A site that mixes exposed hydrophobic side chains with hydroxyls and charges poses a double problem: a binder has to cover the nonpolar surface while giving new partners to the polar groups it removes from water. The target here, an HTH MarR-type domain-containing protein from Bacteroidota, presents such a site across its helices and loops. The binder is a 119-residue nanobody.

Target sequence: MDEFIEIISQLSHLMGQAEEQTREEYHKLHLTITQMHYLETINFMHNPNVTELATQLNLSKPSVKAVVDKLIEKDCIYKVRSDADRRSAHLHLTEKGKLIQQMHDKAHRNIAELFMNKLSEEEITELKELLMKVLKE

Starting nanobody: EVQLVESGGGLVQPGGSLRLSCAASGRTFSINDMGWFRQAPGQEREFVALIDLGEGDADYSDSAKGRFTISRDNAKNTVYLQMNSLKPEDTGVYFCAAHVLLRGLKEYWGQGTQVTVSS

The two are predicted to dock like this:
């Protein structure tokens, strides 16, 4: 138990160093973890409307609307009505939103590279399976 | 899994105040934010307030701004909603929500606590 706690402490430090390095390069912009997840999801879905986003996230529409409104307030996304769908607005990332997404992706890539530089493909496969067990709800 | 228990609802006269509490239990270390939604009879559930448990940033609906304050006590895994200058239109069931981000975003709800603002 004590050895495992120490391993977790060292891992936490290593991951923090990788994130700090990325933050210094791009000047970290302030979003909560939840807000960042919304931004990632909107980017992945390529301009969803609020209903599509709520379905993808499997969340209530009031919760989704609250975070979408906050991201608009922070100038991370904006709404566009298309000619094809005038009844519903689609969500687009602003240039600021795209920068935040790119910075976040780089930090995750840097962390993943720390593991891949030290472990074989077989070991990464095993690690993925173990981590998925821990992350499983 | 996360369980949420609301308390503090009741009957109050217009202009009065109430303080709602929501205590979280279970796997609380993974909760990223908590907040409050309300539902009046025959209406859809609507956002009231939300607080990030890490940095403490709070967001409010337009109807709550200036009258309601959300706060947190991370040691107790509890959030509070201080409701001042209550109006009859604030009447409804107030639900606590918590959001967890692990393999995806999950939303947990409490059972709700009734707030009634009436003469």

All structures and binding effects here are model predictions, and experiments might show otherwise. Numbering is sequential along each chain rather than by an antibody scheme, and residues belong to the nanobody unless assigned to the target.

Round 1 tests the mutant Asp57→Ala, Tyr108→Phe; predicted target binding is preserved. In CDR2, Asp57 gives up a hydrogen bond to target His30. In CDR3, position 108 loses a glancing contact with target Glu137, which Arg103 now meets. Neither lost contact appears essential, and the starting design remains the running best.

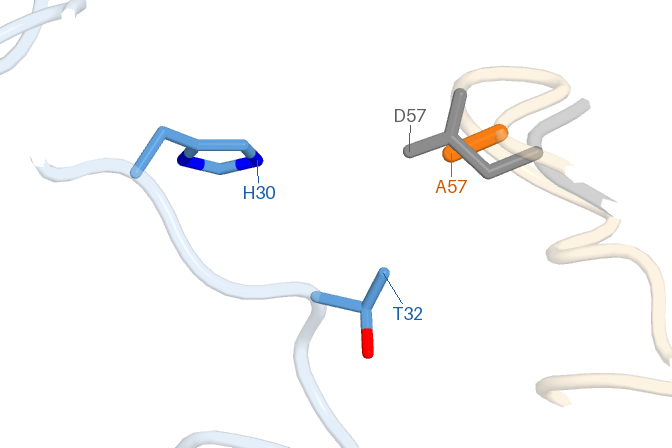
Asp57→Ala near target His30 and Thr32, with the old side chain gray, the new one orange and target residues blue. Each close-up shows one of several predicted models, with close polar atoms joined by dashes; some don't hold up in repeat predictions, and the text doesn't count them.

Round 2 compares the running best with its Arg27→Lys variant, and neither is predicted to be the better binder. This CDR1 arginine only grazes target Glu137; lysine keeps the charge but finds no steady partner, while Arg103 again settles against that glutamate. The mutation is not kept.

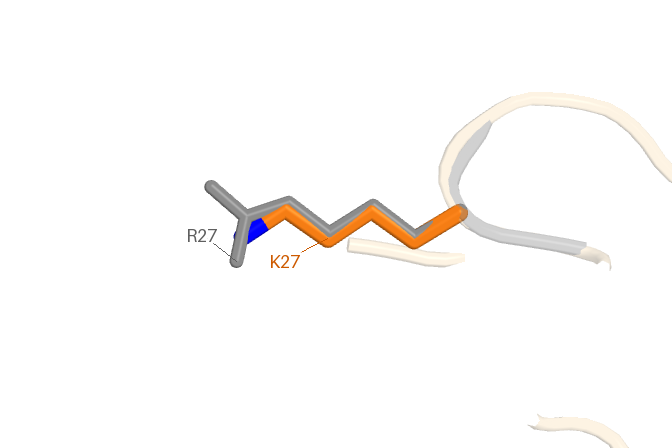
Arg27→Lys, with the old binder superposed on the new pose and no target residue near enough to draw.

Should round 3's Asn32→Leu, Leu102→Ile and Glu107→Leu be adopted, the target is expected to be held far more weakly. The variant cannot be placed reliably and is discarded. Asn32 and Leu102 make only marginal contacts in the running best, but Glu107 in CDR3 lies against target Leu59 and hydrogen-bonds to target Ser60, backbone included, and Ser63. A leucine side chain cannot form those bonds, a likely cause that this triple mutation does not isolate.

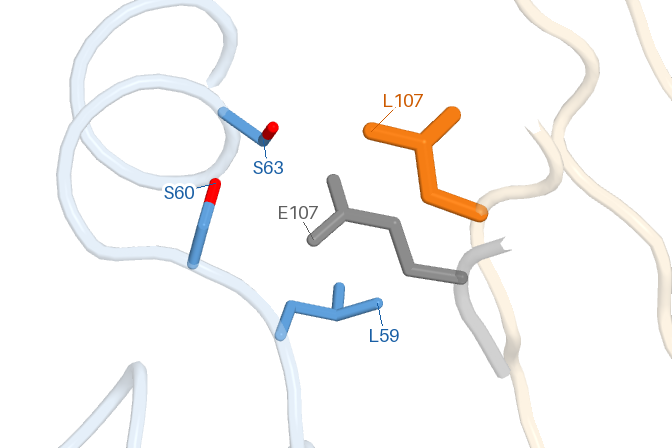
Glu107→Leu beside target Leu59, Ser60 and Ser63.

In round 4, the computed effect of Asp33→Gly and Lys106→Tyr on affinity is strongly detrimental. No dependable complex emerges, and both are rejected. Glycine removes the side chain that hydrogen-bonds to target Thr34 and may loosen CDR1, while tyrosine brings a bulky ring to a CDR3 position that skims target Leu59 and Glu137. Either could be responsible.

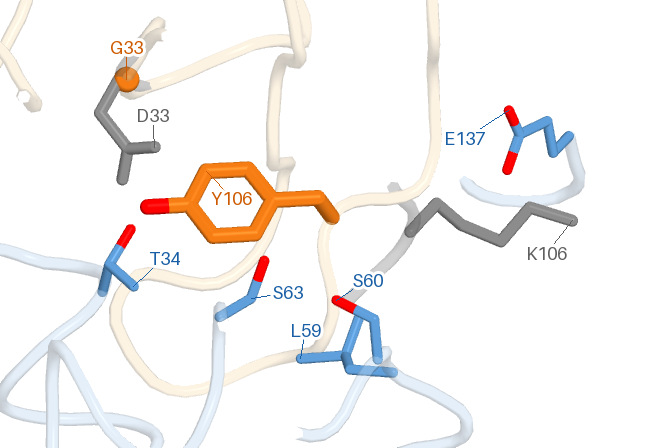
Lys106→Tyr and Asp33→Gly, overlaid on the earlier pose, with target Thr34, Leu59 and Glu137.

Round 5's Tyr108→Lys is annotated as affinity-enhancing in the prediction. The tyrosine hardly reaches target Glu137, and lysine has no steady contact at all. The gains lie elsewhere in CDR3: His99 now rests on target Thr34 and hydrogen-bonds to target Tyr38, and Glu107 fits closely against target Ser60. This suggests an indirect effect on how the loop sits. The variant becomes the running best.

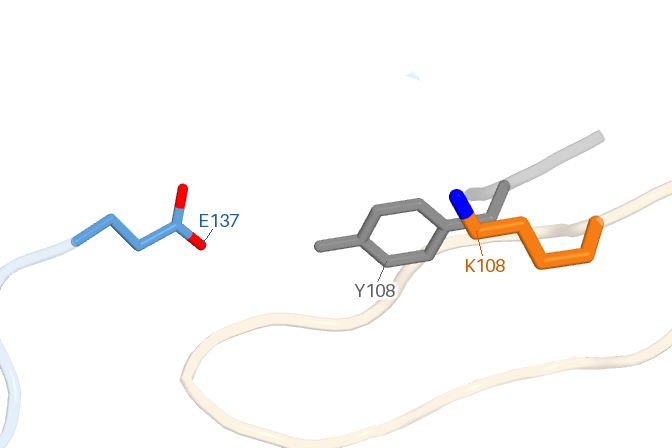
Tyr108→Lys near target Glu137.

Round 6 tests the mutant Arg103→Val, Gly104→Asp; modelled target binding is preserved. Valine retains the CDR3 contact with target Leu135 but not that with target Glu137, and Asp104 finds no lasting partner. A small nonpolar side chain seems sufficient at 103. Neither mutation is carried forward.

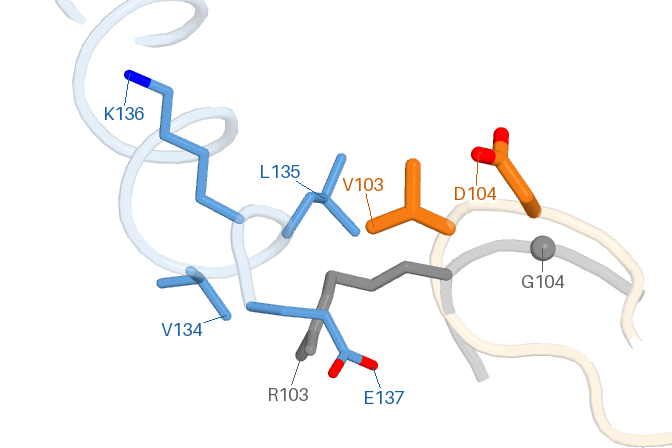
Arg103→Val and Gly104→Asp beside target Val134 to Glu137.

Round 7 sets the running best against the Leu105→Ile, Lys106→Arg variant, and the prediction favors neither. Leu105 in CDR3 nestles among target His37, Tyr38 and Leu59, whereas isoleucine reaches only the aromatic rings. The salt bridge that Lys106 now makes with target Glu137 fades to a slight touch with arginine. These conservative changes appear tolerated, but the running best stands.

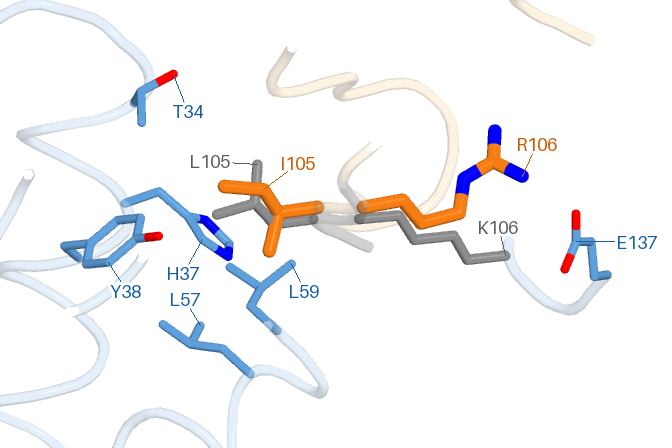
Leu105→Ile and Lys106→Arg with target His37, Tyr38, Leu59 and Glu137.

Should round 8's Asp52→Gly and Glu55→Val be adopted, the predicted hold on the target will be far weaker. In the running best, these CDR2 residues engage a target loop, Asp52 leaning on its Thr32 and Glu55 hydrogen-bonding to its His30. The variant has no credible bound arrangement and is dropped. Stripping both carboxylates plausibly leaves that polar loop poorly matched, though their shares are unknown.

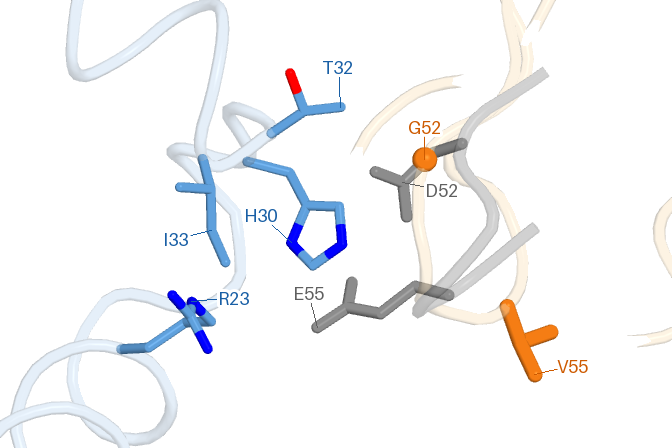
Glu55→Val and Asp52→Gly near target Arg23, His30, Thr32 and Ile33.

In round 9, the expected effect of Asp52→Asn and Leu105→Val on affinity is severely detrimental. Asparagine removes a charge beside target Thr32, and valine shortens the side chain that spans target His37, Tyr38 and Leu59. Either the charge or the reach may matter, but without a reliable complex the contacts cannot explain so large a loss. Both are rejected.

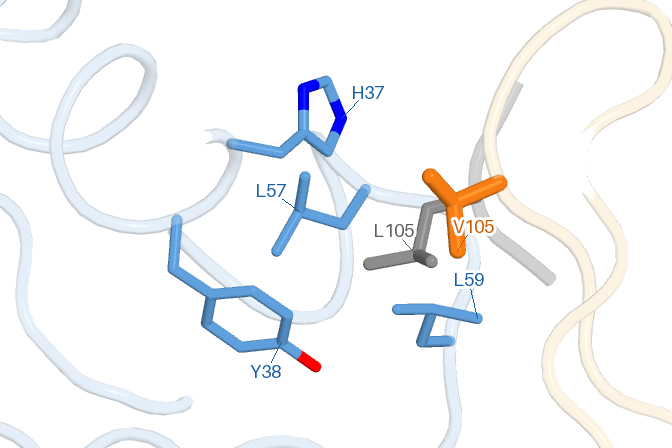
Leu105→Val among target His37, Tyr38, Leu57 and Leu59.

Round 10's Asn32→Asp receives a computed annotation of affinity-neutral. This CDR1 position trades packing against target Ile33 for hydrogen bonds to the backbone and side chain of target Thr34. Leu101 gains contact with target Ile33 and Leu105 with target Thr34, but Asp33 loses its own bond to that threonine. The neighboring aspartates may simply compete for one partner. The mutation is not retained.

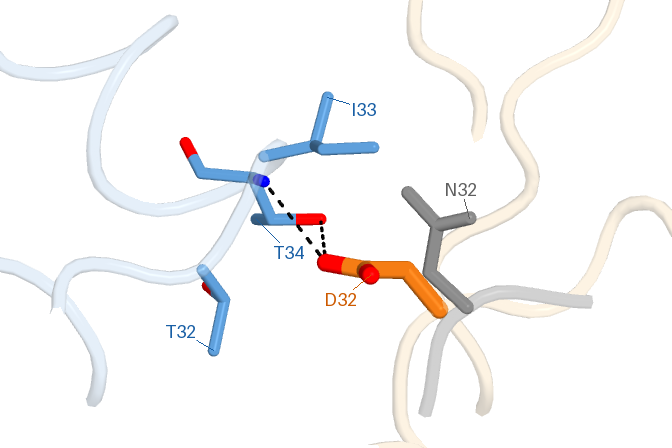
Asn32→Asp beside target Thr32, Ile33 and Thr34.

Round 11 tests the mutant Asp59→Glu, His99→Val, Leu105→Val; predicted target binding is greatly diminished. Glutamate lengthens the CDR2 side chain that pairs with target Lys70, Val99 cannot reproduce the histidine's hydrogen bond to target Tyr38, and position 105 is shortened again. The variant finds no trustworthy placement and is set aside. Val105 is common to this loss and round 9's, which makes it suspect, although neither round tests it alone.

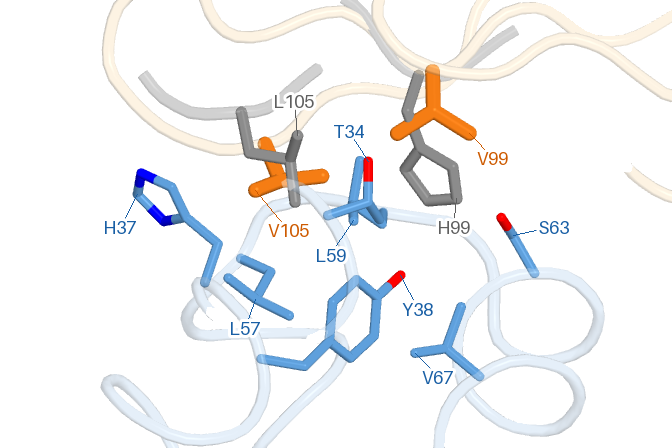
Leu105→Val and His99→Val, overlaid on the earlier pose, with target Thr34, His37, Tyr38 and Leu59.

In round 12, of the running best and the Arg103→Ser, Gly104→His variant, neither is expected to bind better. Serine exchanges contact with target Leu135 for hydrogen bonds to target Glu137, which His104 merely brushes. Bonds to this terminal, probably mobile residue may be worth little. The running best is unchanged.

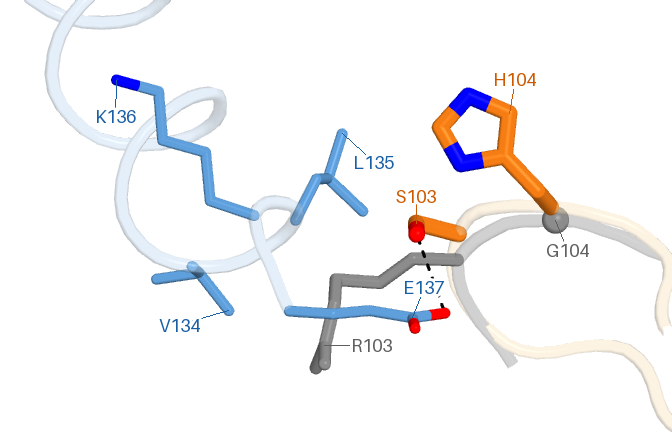
Arg103→Ser and Gly104→His beside target Val134 to Glu137.

Should round 13's Asp57→Glu and Gly104→Thr be adopted, the target is predicted to be held more tightly. Longer by one methylene, Glu57 leaves target His30 to lie against target Thr32, hydrogen-bond to target Gln35 and form a salt bridge with target Lys74. Thr104 makes no steady contact, so the glutamate's reach is the likelier explanation, though it is not tested separately. Both mutations enter the running best.

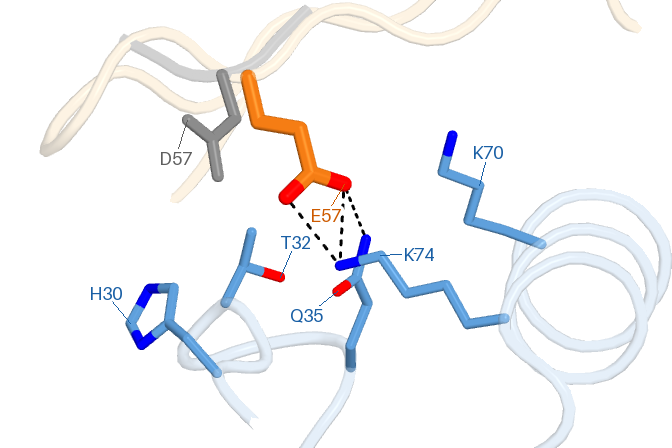
Asp57→Glu with target His30, Thr32, Gln35 and Lys74.

In round 14, the modelled effect of Asp33→Thr and Leu105→Tyr on affinity is strongly detrimental. Thr33 keeps the hydrogen bond to target Thr34. Tyr105 retains leucine's partners and adds bonds to target Thr34 and the backbone of target Asn58. However, Asn32 loses its contacts with target Ile33 and Thr34, and His99 shifts from target Thr34 to target Leu59. The larger ring may win its contacts at its neighbors' expense, but Thr33 could also contribute. Neither is kept.

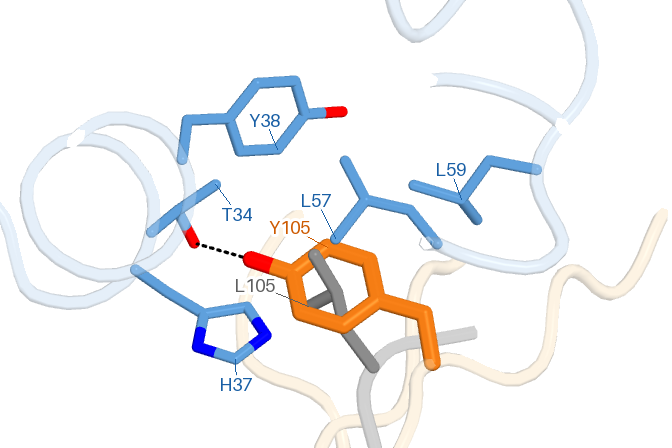
Leu105→Tyr among target Thr34, His37, Tyr38 and Leu59.

For round 15's Glu55→Asp, Ala58→Leu and Arg103→Val, the predicted annotation is affinity-enhancing. Asp55 preserves the hydrogen bond to target His30 with a shorter side chain, and Leu58, like alanine, scarcely meets target Lys70. Val103 contacts target Glu137 as well as Leu135, and framework Arg45 comes to rest on target Pro62. Val103 also appeared in the neutral round 6, and these modest changes single out no cause. All three are carried forward.

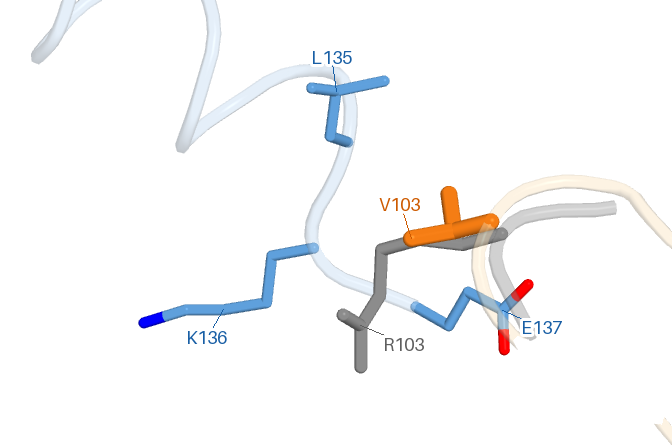
Arg103→Val beside target Leu135, Lys136 and Glu137.

Round 16 tests the mutant Asp59→Tyr, Val103→Gln, Glu107→Asn; computed target binding is sharply diminished. Tyrosine would relieve the closeness of Asp59 to the like-charged target Glu73, but it forfeits the salt bridge to target Lys70. Shorter and uncharged, Asn107 is unlikely to sustain the bonds to target Ser60 and Ser63. Since position 103 has tolerated other residues, the lost acids are the likelier causes. The variant yields no reliable complex and is discarded.

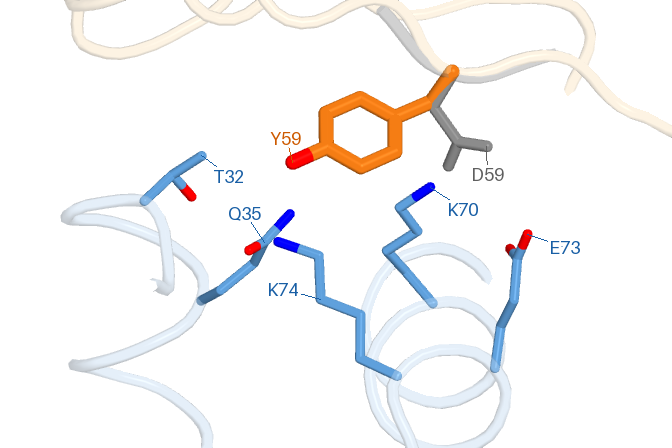
Asp59→Tyr, overlaid on the earlier pose, near target Lys70, Glu73 and Lys74.

The overall best is the round 15 design, which carries Glu55→Asp, Asp57→Glu, Ala58→Leu, Arg103→Val, Gly104→Thr and Tyr108→Lys. Its interface is modelled with confidence, and it is predicted to bind far better than the starting nanobody.

Final nanobody: EVQLVESGGGLVQPGGSLRLSCAASGRTFSINDMGWFRQAPGQEREFVALIDLGDGELDYSDSAKGRFTISRDNAKNTVYLQMNSLKPEDTGVYFCAAHVLLVTLKEKWGQGTQVTVSS

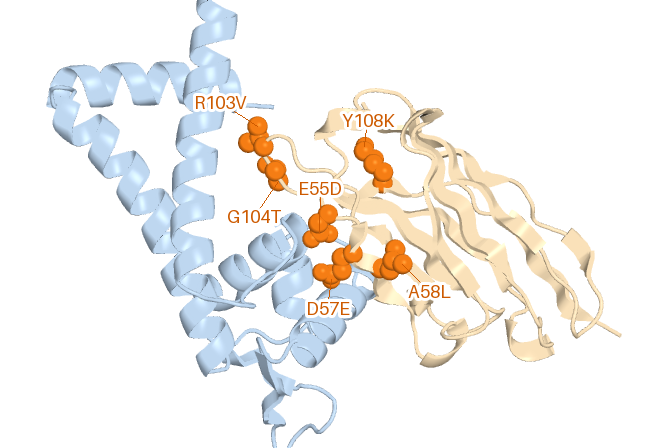
The final complex, with the target pale blue, the nanobody pale orange and side chains that differ from the start as orange spheres.

For this target, the predictions favor carboxylates of suitable length around hydrophobic contacts. Glu107 serves target Ser60 and Ser63, Asp59 and Glu57 pair with target Lys70 and Lys74, and Asp55, Asp52 and Asp33 meet target His30, Thr32 and Thr34 respectively. Position 105 suits leucine or isoleucine against target His37 and Tyr38, with His99 hydrogen-bonding alongside. Framework Phe37 and Phe47, never varied, together cover target Pro62, Ser63 and Ala66. Positions 27, 103 and 104 appear permissive, and lysine is preferred to tyrosine at 108.

The predictions disfavor designs that remove the acids at 33, 52, 55, 59 or 107, or that put valine or tyrosine at 105, although each of these warnings rests on combined mutations. They favor extending the binder's polar reach while leaving the established contacts around target Thr34 and Tyr38 in place.